Changing a minibinder against a DUF4367 protein

The target was a DUF4367 domain-containing protein from Selenomonadaceae.

Target sequence: MQKKTMAIAAALCLSLNAGFAQAKPAAVGMPNPMVSYDTVSAAKAAAGFTPLYLPSMTGYHVSQVWVIAGDTIDIEYTADGQIATKFRLRTARCTELVNDNISGIYGVKWNAQDIQGIPVNIAQVPAESKVYPDGYAAHWTYNNMLFSISAENIGKPEFMHLLETGLVELSKNYF

Starting minibinder: MRRRFDFSDFVREARRRGYRPADIARAYERAQAILRAAKDPEEYEIEPYLDDDDWMWLEIKRR

Backbone model:
């Protein structure tokens, strides 16, 4: 446990003033919009739709699952034996409020590429980003559903293979 | 434990985590109001951080 008692005593002067007009709280919190689930099935039940997922792919396993703001299912896959290689696969229904890039990655250069008749927006996420993992991301729309992948510690050929033959194809086949 | 941010990195991380721009703006406005209400506002700054429970915060902290 950090020595927060000493630091909190200074912050207490800002946040507590029983019997006097005390200073307002020393911090403003923002409720976490991500809700964790134990399984993809639980997230599916909570969100009310079936996400894009890789149930039979050898070499990756689901390591975490969330529903974001009640409208987006977010699945983290981790490579077996290479714990640094991960990707986040997201699915949402297309609505007036949620209608484009659900990857959570912004301020990068997106380039559209046609993959099996679908325009897919693809970006390299540069290593100098302090927040985003170094790697690649993509997002696309099919049949009124939104999809994205963001992958870290993966080379471009492997990312493009996963995207083209594993994810875009699956979205066409199952949605 | 706590992961701290400059403001631009904070906004990027919050958006990555699904916080809506309006909610980020509202939280910042509330933090600024608290800071402006302080006796010596110039002695304080707003410092964003991520806590161990994955909540994001705007702390009013002495410079």
């Amino acid at each position: 446990m950090q020595k927060k008692t000493m630091a909190i005593a200074a912050a207490l002067c800002l946040s507590l003033n029983a019997g006097f007009a005390q200073a307002k709280p020393a911090a403003v919190g923002m409720p976490n919009p991500m809700v964790s689930y134990d399984t993809v099935s639980a997230a599916k039940a909570a969100a009310g739709f079936t996400p894009l997922y890789l149930p039979s792919m050898t070499g990756y396993h689901v390591s975490q699952v969330w529903v974001i703001a009640g409208d987006t299912i977010d699945i983290e896959y981790t490579a077996d034996g290479q714990i640094a290689t991960k990707f986040r696969l997201r699915t949402a229904r297309c609505t007036e409020l949620v209608n484009d890039n659900i990857s959570g990655i912004y301020g990068v250069k997106w380039n559209a590429q046609d993959i099996q008749g679908i325009p897919v927006n693809i970006a390299q996420v540069p290593a100098e980003s302090k927040v985003y993992p170094d790697g690649y991301a993509a997002h696309w729309t099919y049949n009124n559903m939104l999809f994205s992948i963001s992958a870290e510690n993966i080379g471009k050929p492997e990312f493009m293979h996963l995207l083209e033959t594993g994810l875009v194809e699956l979205s066409k086949n199952y949605f | 434990m706590r992961r701290r941010f400059d403001f631009s990195d904070f906004v990027r991380e919050a958006r990555r985590r699904g916080y809506r721009p309006a909610d980020i703006a509202r939280a910042y406005e509330r933090a600024q109001a608290i800071l402006r209400a302080a006796k010596d506002p110039e002695e304080y700054e707003i410092e964003p951080y991520l806590d161990d429970d994955d909540w994001m915060w705007l702390e009013i902290k002495r410079r």

All structures and binding effects here were predicted from computer-built interfaces, and none was measured.

Step 1 made the changes R15Q, G18Y and W57F in the starting binder, the first incumbent, and predicted binding worsened sharply. R15, in the binder's first helix, had rested against target Y106. G18, in the following loop, had grazed target P33 and I68, and W57, in the third strand, had covered target A27, V28 and G29. The variant could not be placed reliably on the target, so its new contacts were unknown. A tyrosine may have been too large for the glycine's spot, or a smaller ring at 57 may have covered the target strand less well, but the three effects could not be separated. The starting design stayed.

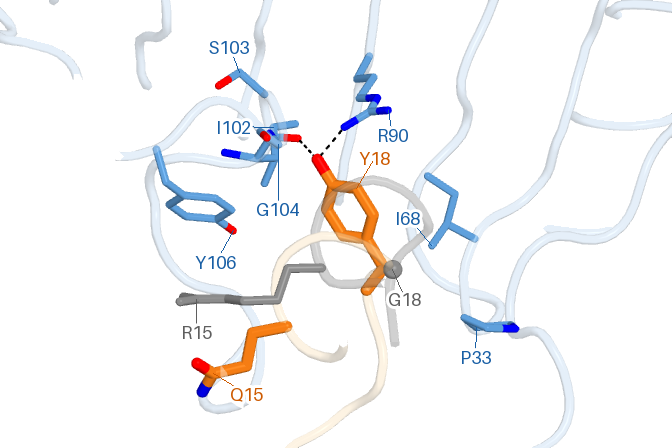
Binder changes G18Y and R15Q near target P33, I68, R90 and Y106, with old side chains in gray, new ones in orange and target residues in blue. Throughout, dashed lines are the polar contacts of just the one model drawn; the text follows the consensus of the predictions, so the two can differ.

For step 2, consider R17L. Relative to the incumbent, the predicted affinity was greatly lowered. The arginine, at the end of the first helix, had leaned on target M34, and with leucine no dependable binding arrangement emerged. Leucine usually makes a good neighbor for methionine, so the old contact did not explain the loss. Perhaps this position favored a longer side chain with a polar tip. The change was dropped.

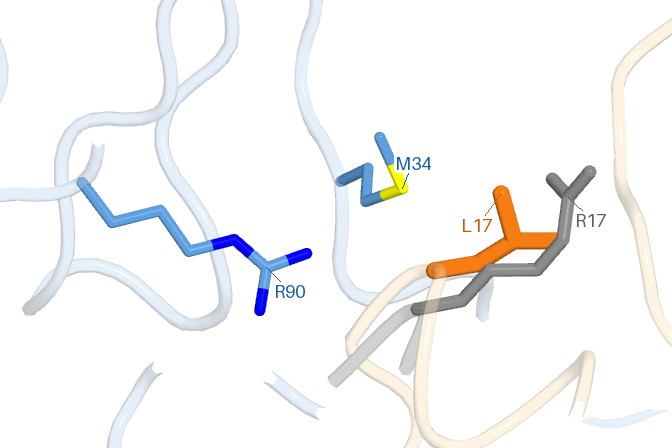
Binder change R17L beside target M34 and R90.

The thing to know about step 3, which combined F10D, Y19I and I60L, is that it was predicted to weaken the interaction severely. Binder F10 and Y19 had both pressed against target M30, and Y19 had also hydrogen-bonded to that residue's backbone and lain along target P31, N32 and P33. Binder I60 had paired backbone to backbone with target A26. Where the variant would sit was uncertain. Putting a charged aspartate against a greasy methionine while removing a second aromatic ring was a plausible cause, though none of the changes was tried alone. The incumbent stood.

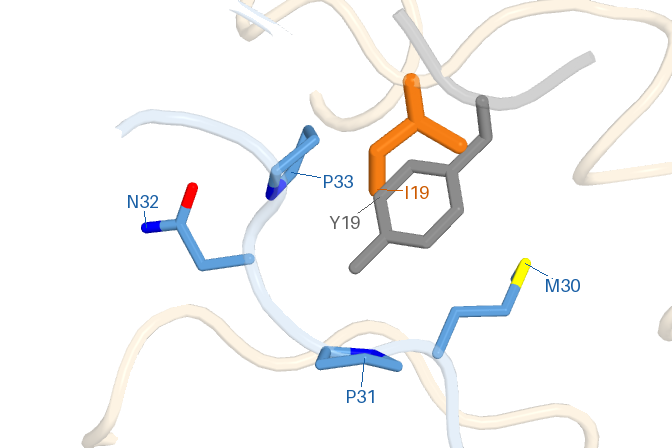
Binder change Y19I next to target M30, P31, N32 and P33.

The R15G mutant of step 4 was expected to bind the target far more avidly than the incumbent. The arginine's contact with target Y106 disappeared, the binder shifted, and the backbone of G15 formed a hydrogen bond with target R90. The backbones of binder R16 and Y19 gained hydrogen bonds to target R88 and Y106, respectively. Earlier in the helix, R12 traded target Y132 for E128, while D9 and E13 let go of target V131.

A likely reading is that removing a long, positive side chain let the end of the helix settle against the target's arginines. Backbone carbonyls at a helix's C-terminal end lack their usual partners and readily accept hydrogen bonds from such groups. The R15G design became the incumbent.

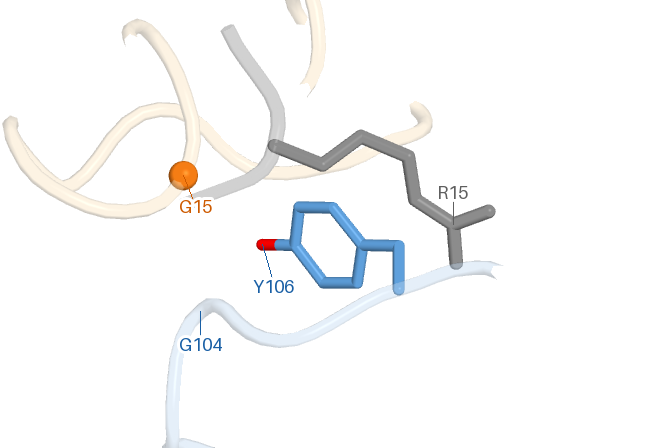
Binder change R15G beside target G104 and Y106.

The predicted consequence of A38V, in step 5, was preserved binding. Neither alanine nor valine at this binder loop position kept up any contact with the target, so the added bulk had no apparent partner. A hydrogen bond from the backbone of binder D54 to target N32 was lost at no evident cost. The change was not carried forward.

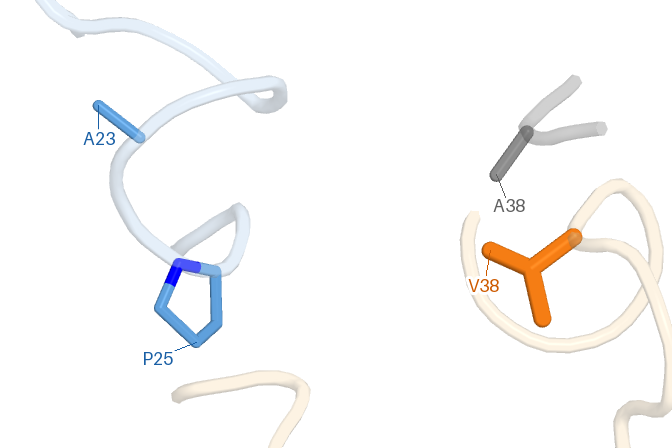
Binder change A38V, shown with target A23 and P25.

Step 6 concerned Y19H, I34L and L58F, and computed binding improved. Like the tyrosine, H19 lay against target M30 and P33 and used its backbone to bond with target Y106, but it gave up the contact with target P31 and the hydrogen bond to the M30 backbone. L34, in the second helix, only skimmed target A26 and V28, as isoleucine had. F58 retained the backbone pairing with target V28, while binder D54 lost its bond to target N32.

With no new contacts, the reason for the gain was unclear, and no one change could claim it. All three joined R15G in the new incumbent.

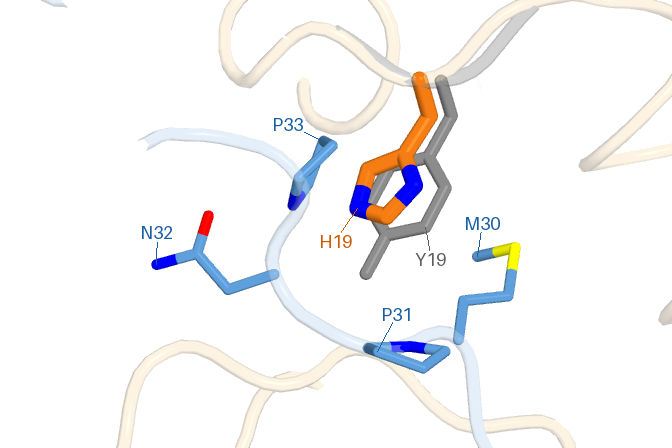
Binder change Y19H alongside target M30, P31, N32 and P33.

In step 7, take R17L again, now on this incumbent. Modelled affinity was lowered. Here R17 had made only glancing contact with target N32, P33 and M34, whereas leucine settled onto M34. In the binder's third strand, M56 picked up target M30 and E59 lost target A27. The penalty was milder than in step 2 but ran the same way, suggesting that a closer hydrophobic contact did not make up for whatever arginine supplied. R17 stayed.

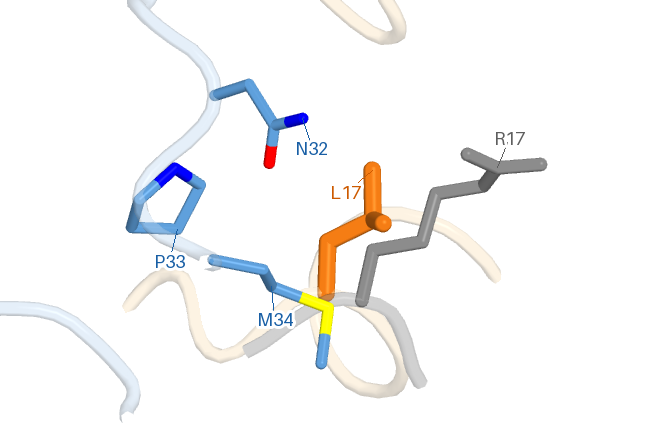
Binder change R17L near target N32, P33 and M34.

The main point about W55L, step 8, is that it left the predicted interaction about where it was. The tryptophan, in the third strand, had spread across target K4, M30 and P31, and the smaller leucine merely brushed target M30 and N32. Binder M56 again gained contact with M30, and E59 again lost target A27. Either the large ring contributed less than its reach suggested, or the neighboring methionine compensated. The incumbent kept W55.

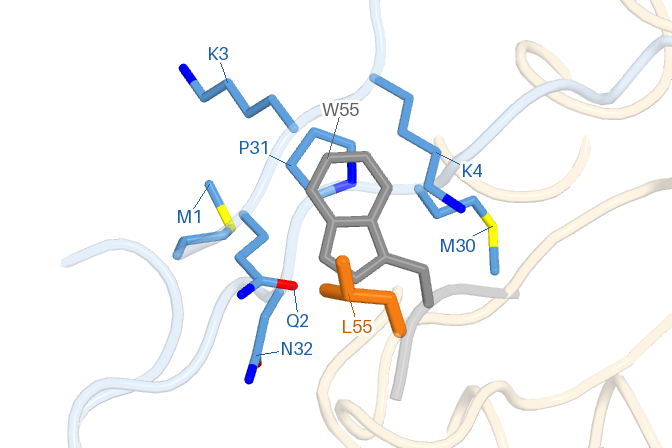
Binder change W55L among target residues including K4, M30, P31 and N32.

Step 9's mutant, carrying H19D, R30W and F58V, was predicted to bind much less tightly than the incumbent. D19 held on to target P33 but lost histidine's contact with target M30 and the backbone bond to Y106. In the second helix, R30 had lain against target V28, and W30 reached target C13, A26 and A27 as well. V58 preserved the backbone pairing with V28. Elsewhere, binder R17 gained a hydrogen bond to the target M30 backbone and closer contact with N32 and P33, while binder A27 lost target M30 and binder I60 stopped resting on target A26.

The extra contacts were evidently not enough. A negative charge beside methionine and proline was a reasonable suspect, but the bulk added at 30 or removed at 58 could also have mattered. The set was discarded.

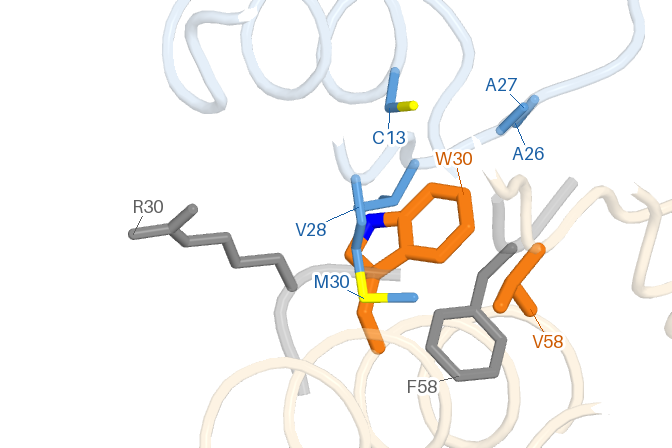
Binder changes R30W and F58V with target C13, A26, A27, V28 and M30.

Step 10 brought D53R, and the computed result was essentially unchanged binding. The aspartate, in a binder loop, had formed a salt bridge with target K4, and the arginine found no lasting partner. Salt bridges exposed to water often contribute little, which may be why even a charge reversal was tolerated. D53 was retained.

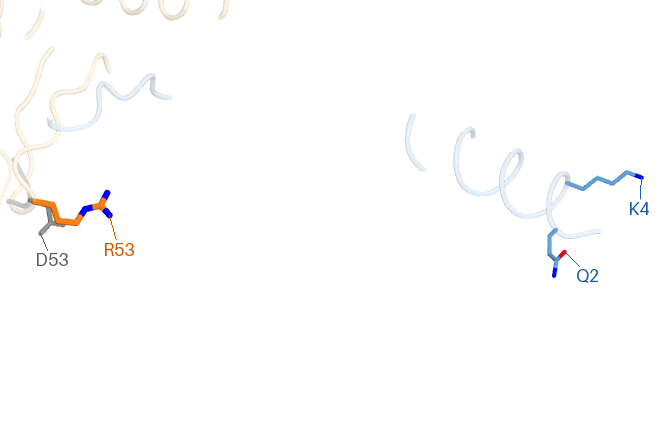
Binder change D53R near target Q2 and K4.

It was the turn of R17W, G18F and I24F in step 11, and predicted binding became far worse. The original residues had all made light contact: R17 with target N32, P33 and M34, G18 with target P33, M34, I68 and R90, and I24 with target M30 and Y106. With three aromatic side chains added, the binder had no well-defined position on the target. Light contact need not mean spare room, and glycine can adopt loop shapes that other residues find difficult. Crowding or strain at 18 would fit step 1 too, though neither step isolated that position. The incumbent remained.

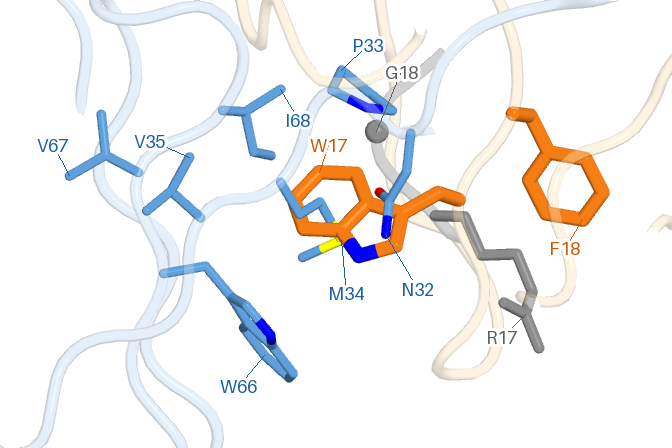
Binder changes R17W and G18F, with the variant laid onto the earlier design's pose, near target N32, P33, M34, W66 and I68.

For step 12, consider R12Q, A31G and E59Q together. Predicted affinity fell far below the incumbent's. R12, in the first helix, had hydrogen-bonded to the backbone of target P126 and lain against E128, while glutamine met target Y132 instead. A31, in the second helix, had sat against target V28, which glycine scarcely reached. E59 had rested on target A27, and Q59 only grazed A26 and A27. Glycine at 31 may have both removed a snug methyl group and loosened the helix, but this step could not assign the blame. None of the changes was kept.

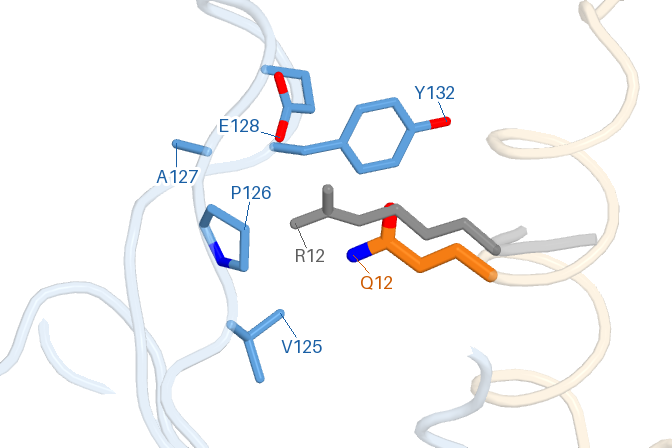
Binder change R12Q beside target V125, P126, A127, E128 and Y132.

What to know about A38S, in step 13, is that it left the modelled interaction much the same. Serine, like alanine and valine before it, had no persistent contact with the target. In the first helix, binder D9 and R12 came against target Y132 and E13 hydrogen-bonded to it, without a clear benefit. Position 38 appeared indifferent to these small substitutions, and alanine stayed.

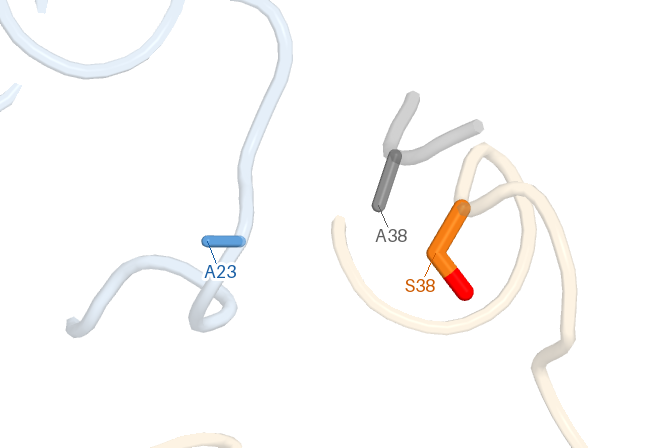
Binder change A38S, shown with target A23.

The R12G mutant of step 14 was expected to bind about as well as the incumbent. The arginine's contacts with target P126 and E128 gave way to a hydrogen bond between the glycine backbone and target Y132. Since the whole side chain could go, losing those contacts was unlikely to explain step 12 by itself. That moved suspicion toward A31G or E59Q, without excluding an effect peculiar to glutamine at 12. The incumbent kept R12.

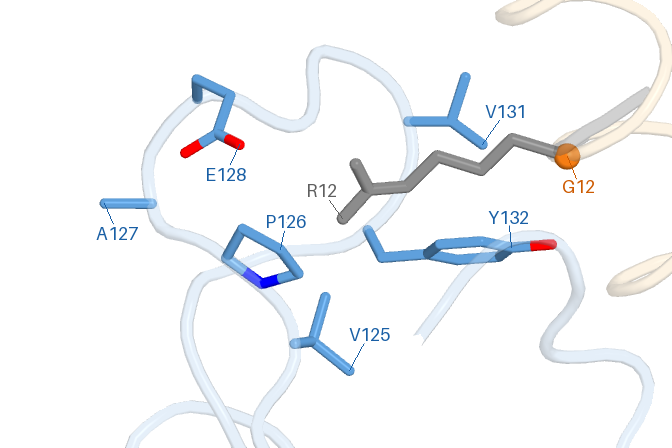
Binder change R12G near target P126, E128, V131 and Y132.

The predicted consequence of R16W, in step 15, was greatly weakened binding. R16 had placed its positive charge near target R88, but its backbone had hydrogen-bonded to both R88 and R90. Tryptophan lost those bonds, pairing its backbone with target G104 and leaning on I105 and Y132. Binder F10 also left target M30, and R12 left target P126 and E128, although D53 gained a backbone bond to target N32 and M56 met M30. The bulky ring seemed to have drawn the helix out of its seat, costing more than any relief from charge repulsion. It was not adopted.

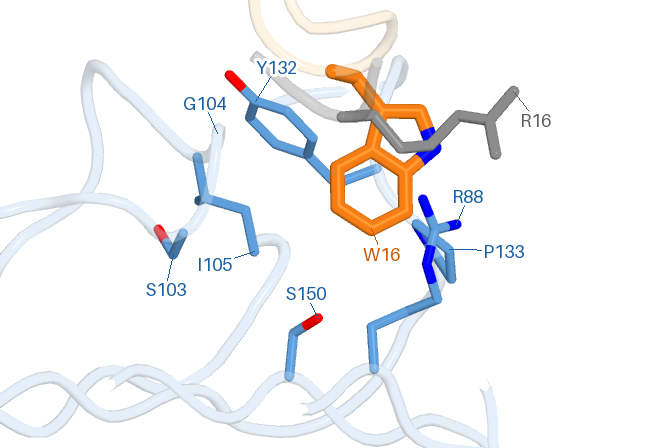
Binder change R16W among target residues including R88, G104, I105 and Y132.

Step 16 introduced S8P, R20T and K39D, and predicted binding held. Binder positions 8 and 39 had no regular contact with the target before or after. R20, in the loop after the first helix, had formed a salt bridge with target D71, whereas threonine just brushed target Y106. Binder R3 and D9 gained hydrogen bonds to target Y132 and S129, respectively, and D9 also met Y132, while R12 lost target E128 and E59 lost target A27. The salt bridge may have been dispensable, or the new contacts may have offset it. The incumbent was unchanged.

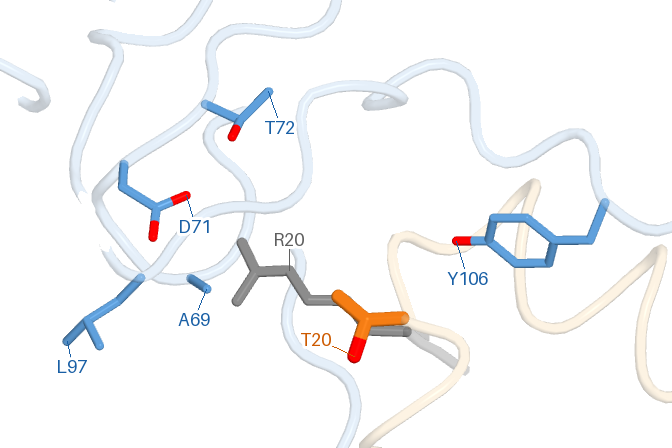
Binder change R20T near target A69, D71, T72, L97 and Y106.

The best design overall was the one from step 6, carrying R15G, Y19H, I34L and L58F. It was predicted to bind far better than the start, and its interface was modelled with confidence.

Final sequence: MRRRFDFSDFVREAGRRGHRPADIARAYERAQALLRAAKDPEEYEIEPYLDDDDWMWFEIKRR

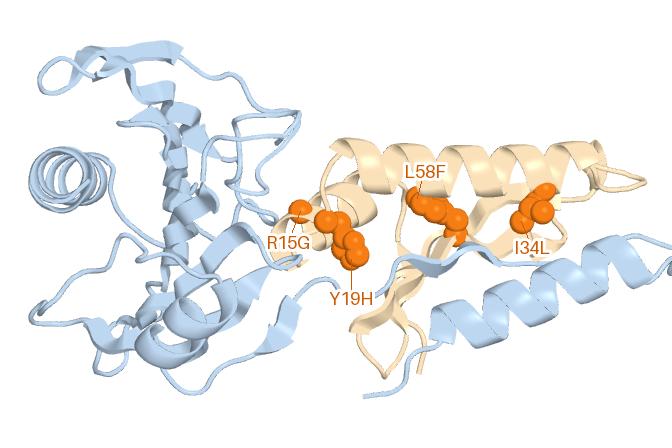
The whole final complex, with the target in pale blue, the binder in pale orange and the side chains that differ from the start as orange spheres.

The predictions favored a binder that held this target in two places. One was the third strand, where M56, F58 and I60 paired through their backbones with target M30, V28 and A26, and W57 lay across the same stretch. Around it, binder F10, H19 and A27 gathered on target M30, while R30 and A31 covered target V28. The favored designs had rings at 10 and 19, alanine at 31 and a sizeable hydrophobic residue at 58. Aspartate at 10 or 19 and glycine at 31 looked best avoided, though all this evidence came from combined changes.

The other place was the end of the first helix and its loop, where the binder's backbone bonded to target R88, R90 and Y106. Here the predictions favored glycine at 15, the clearest single gain, with arginine kept at 16 and 17 and probably glycine at 18. Every variant with an aromatic residue at 16, 17 or 18 fared far worse. By contrast, positions 12, 38 and 55 and the salt bridges from 20 and 53 each tolerated at least one substitution. Above all, the predictions favored leaving room for the binder's backbone to reach the target over adding bulk to collect more contacts.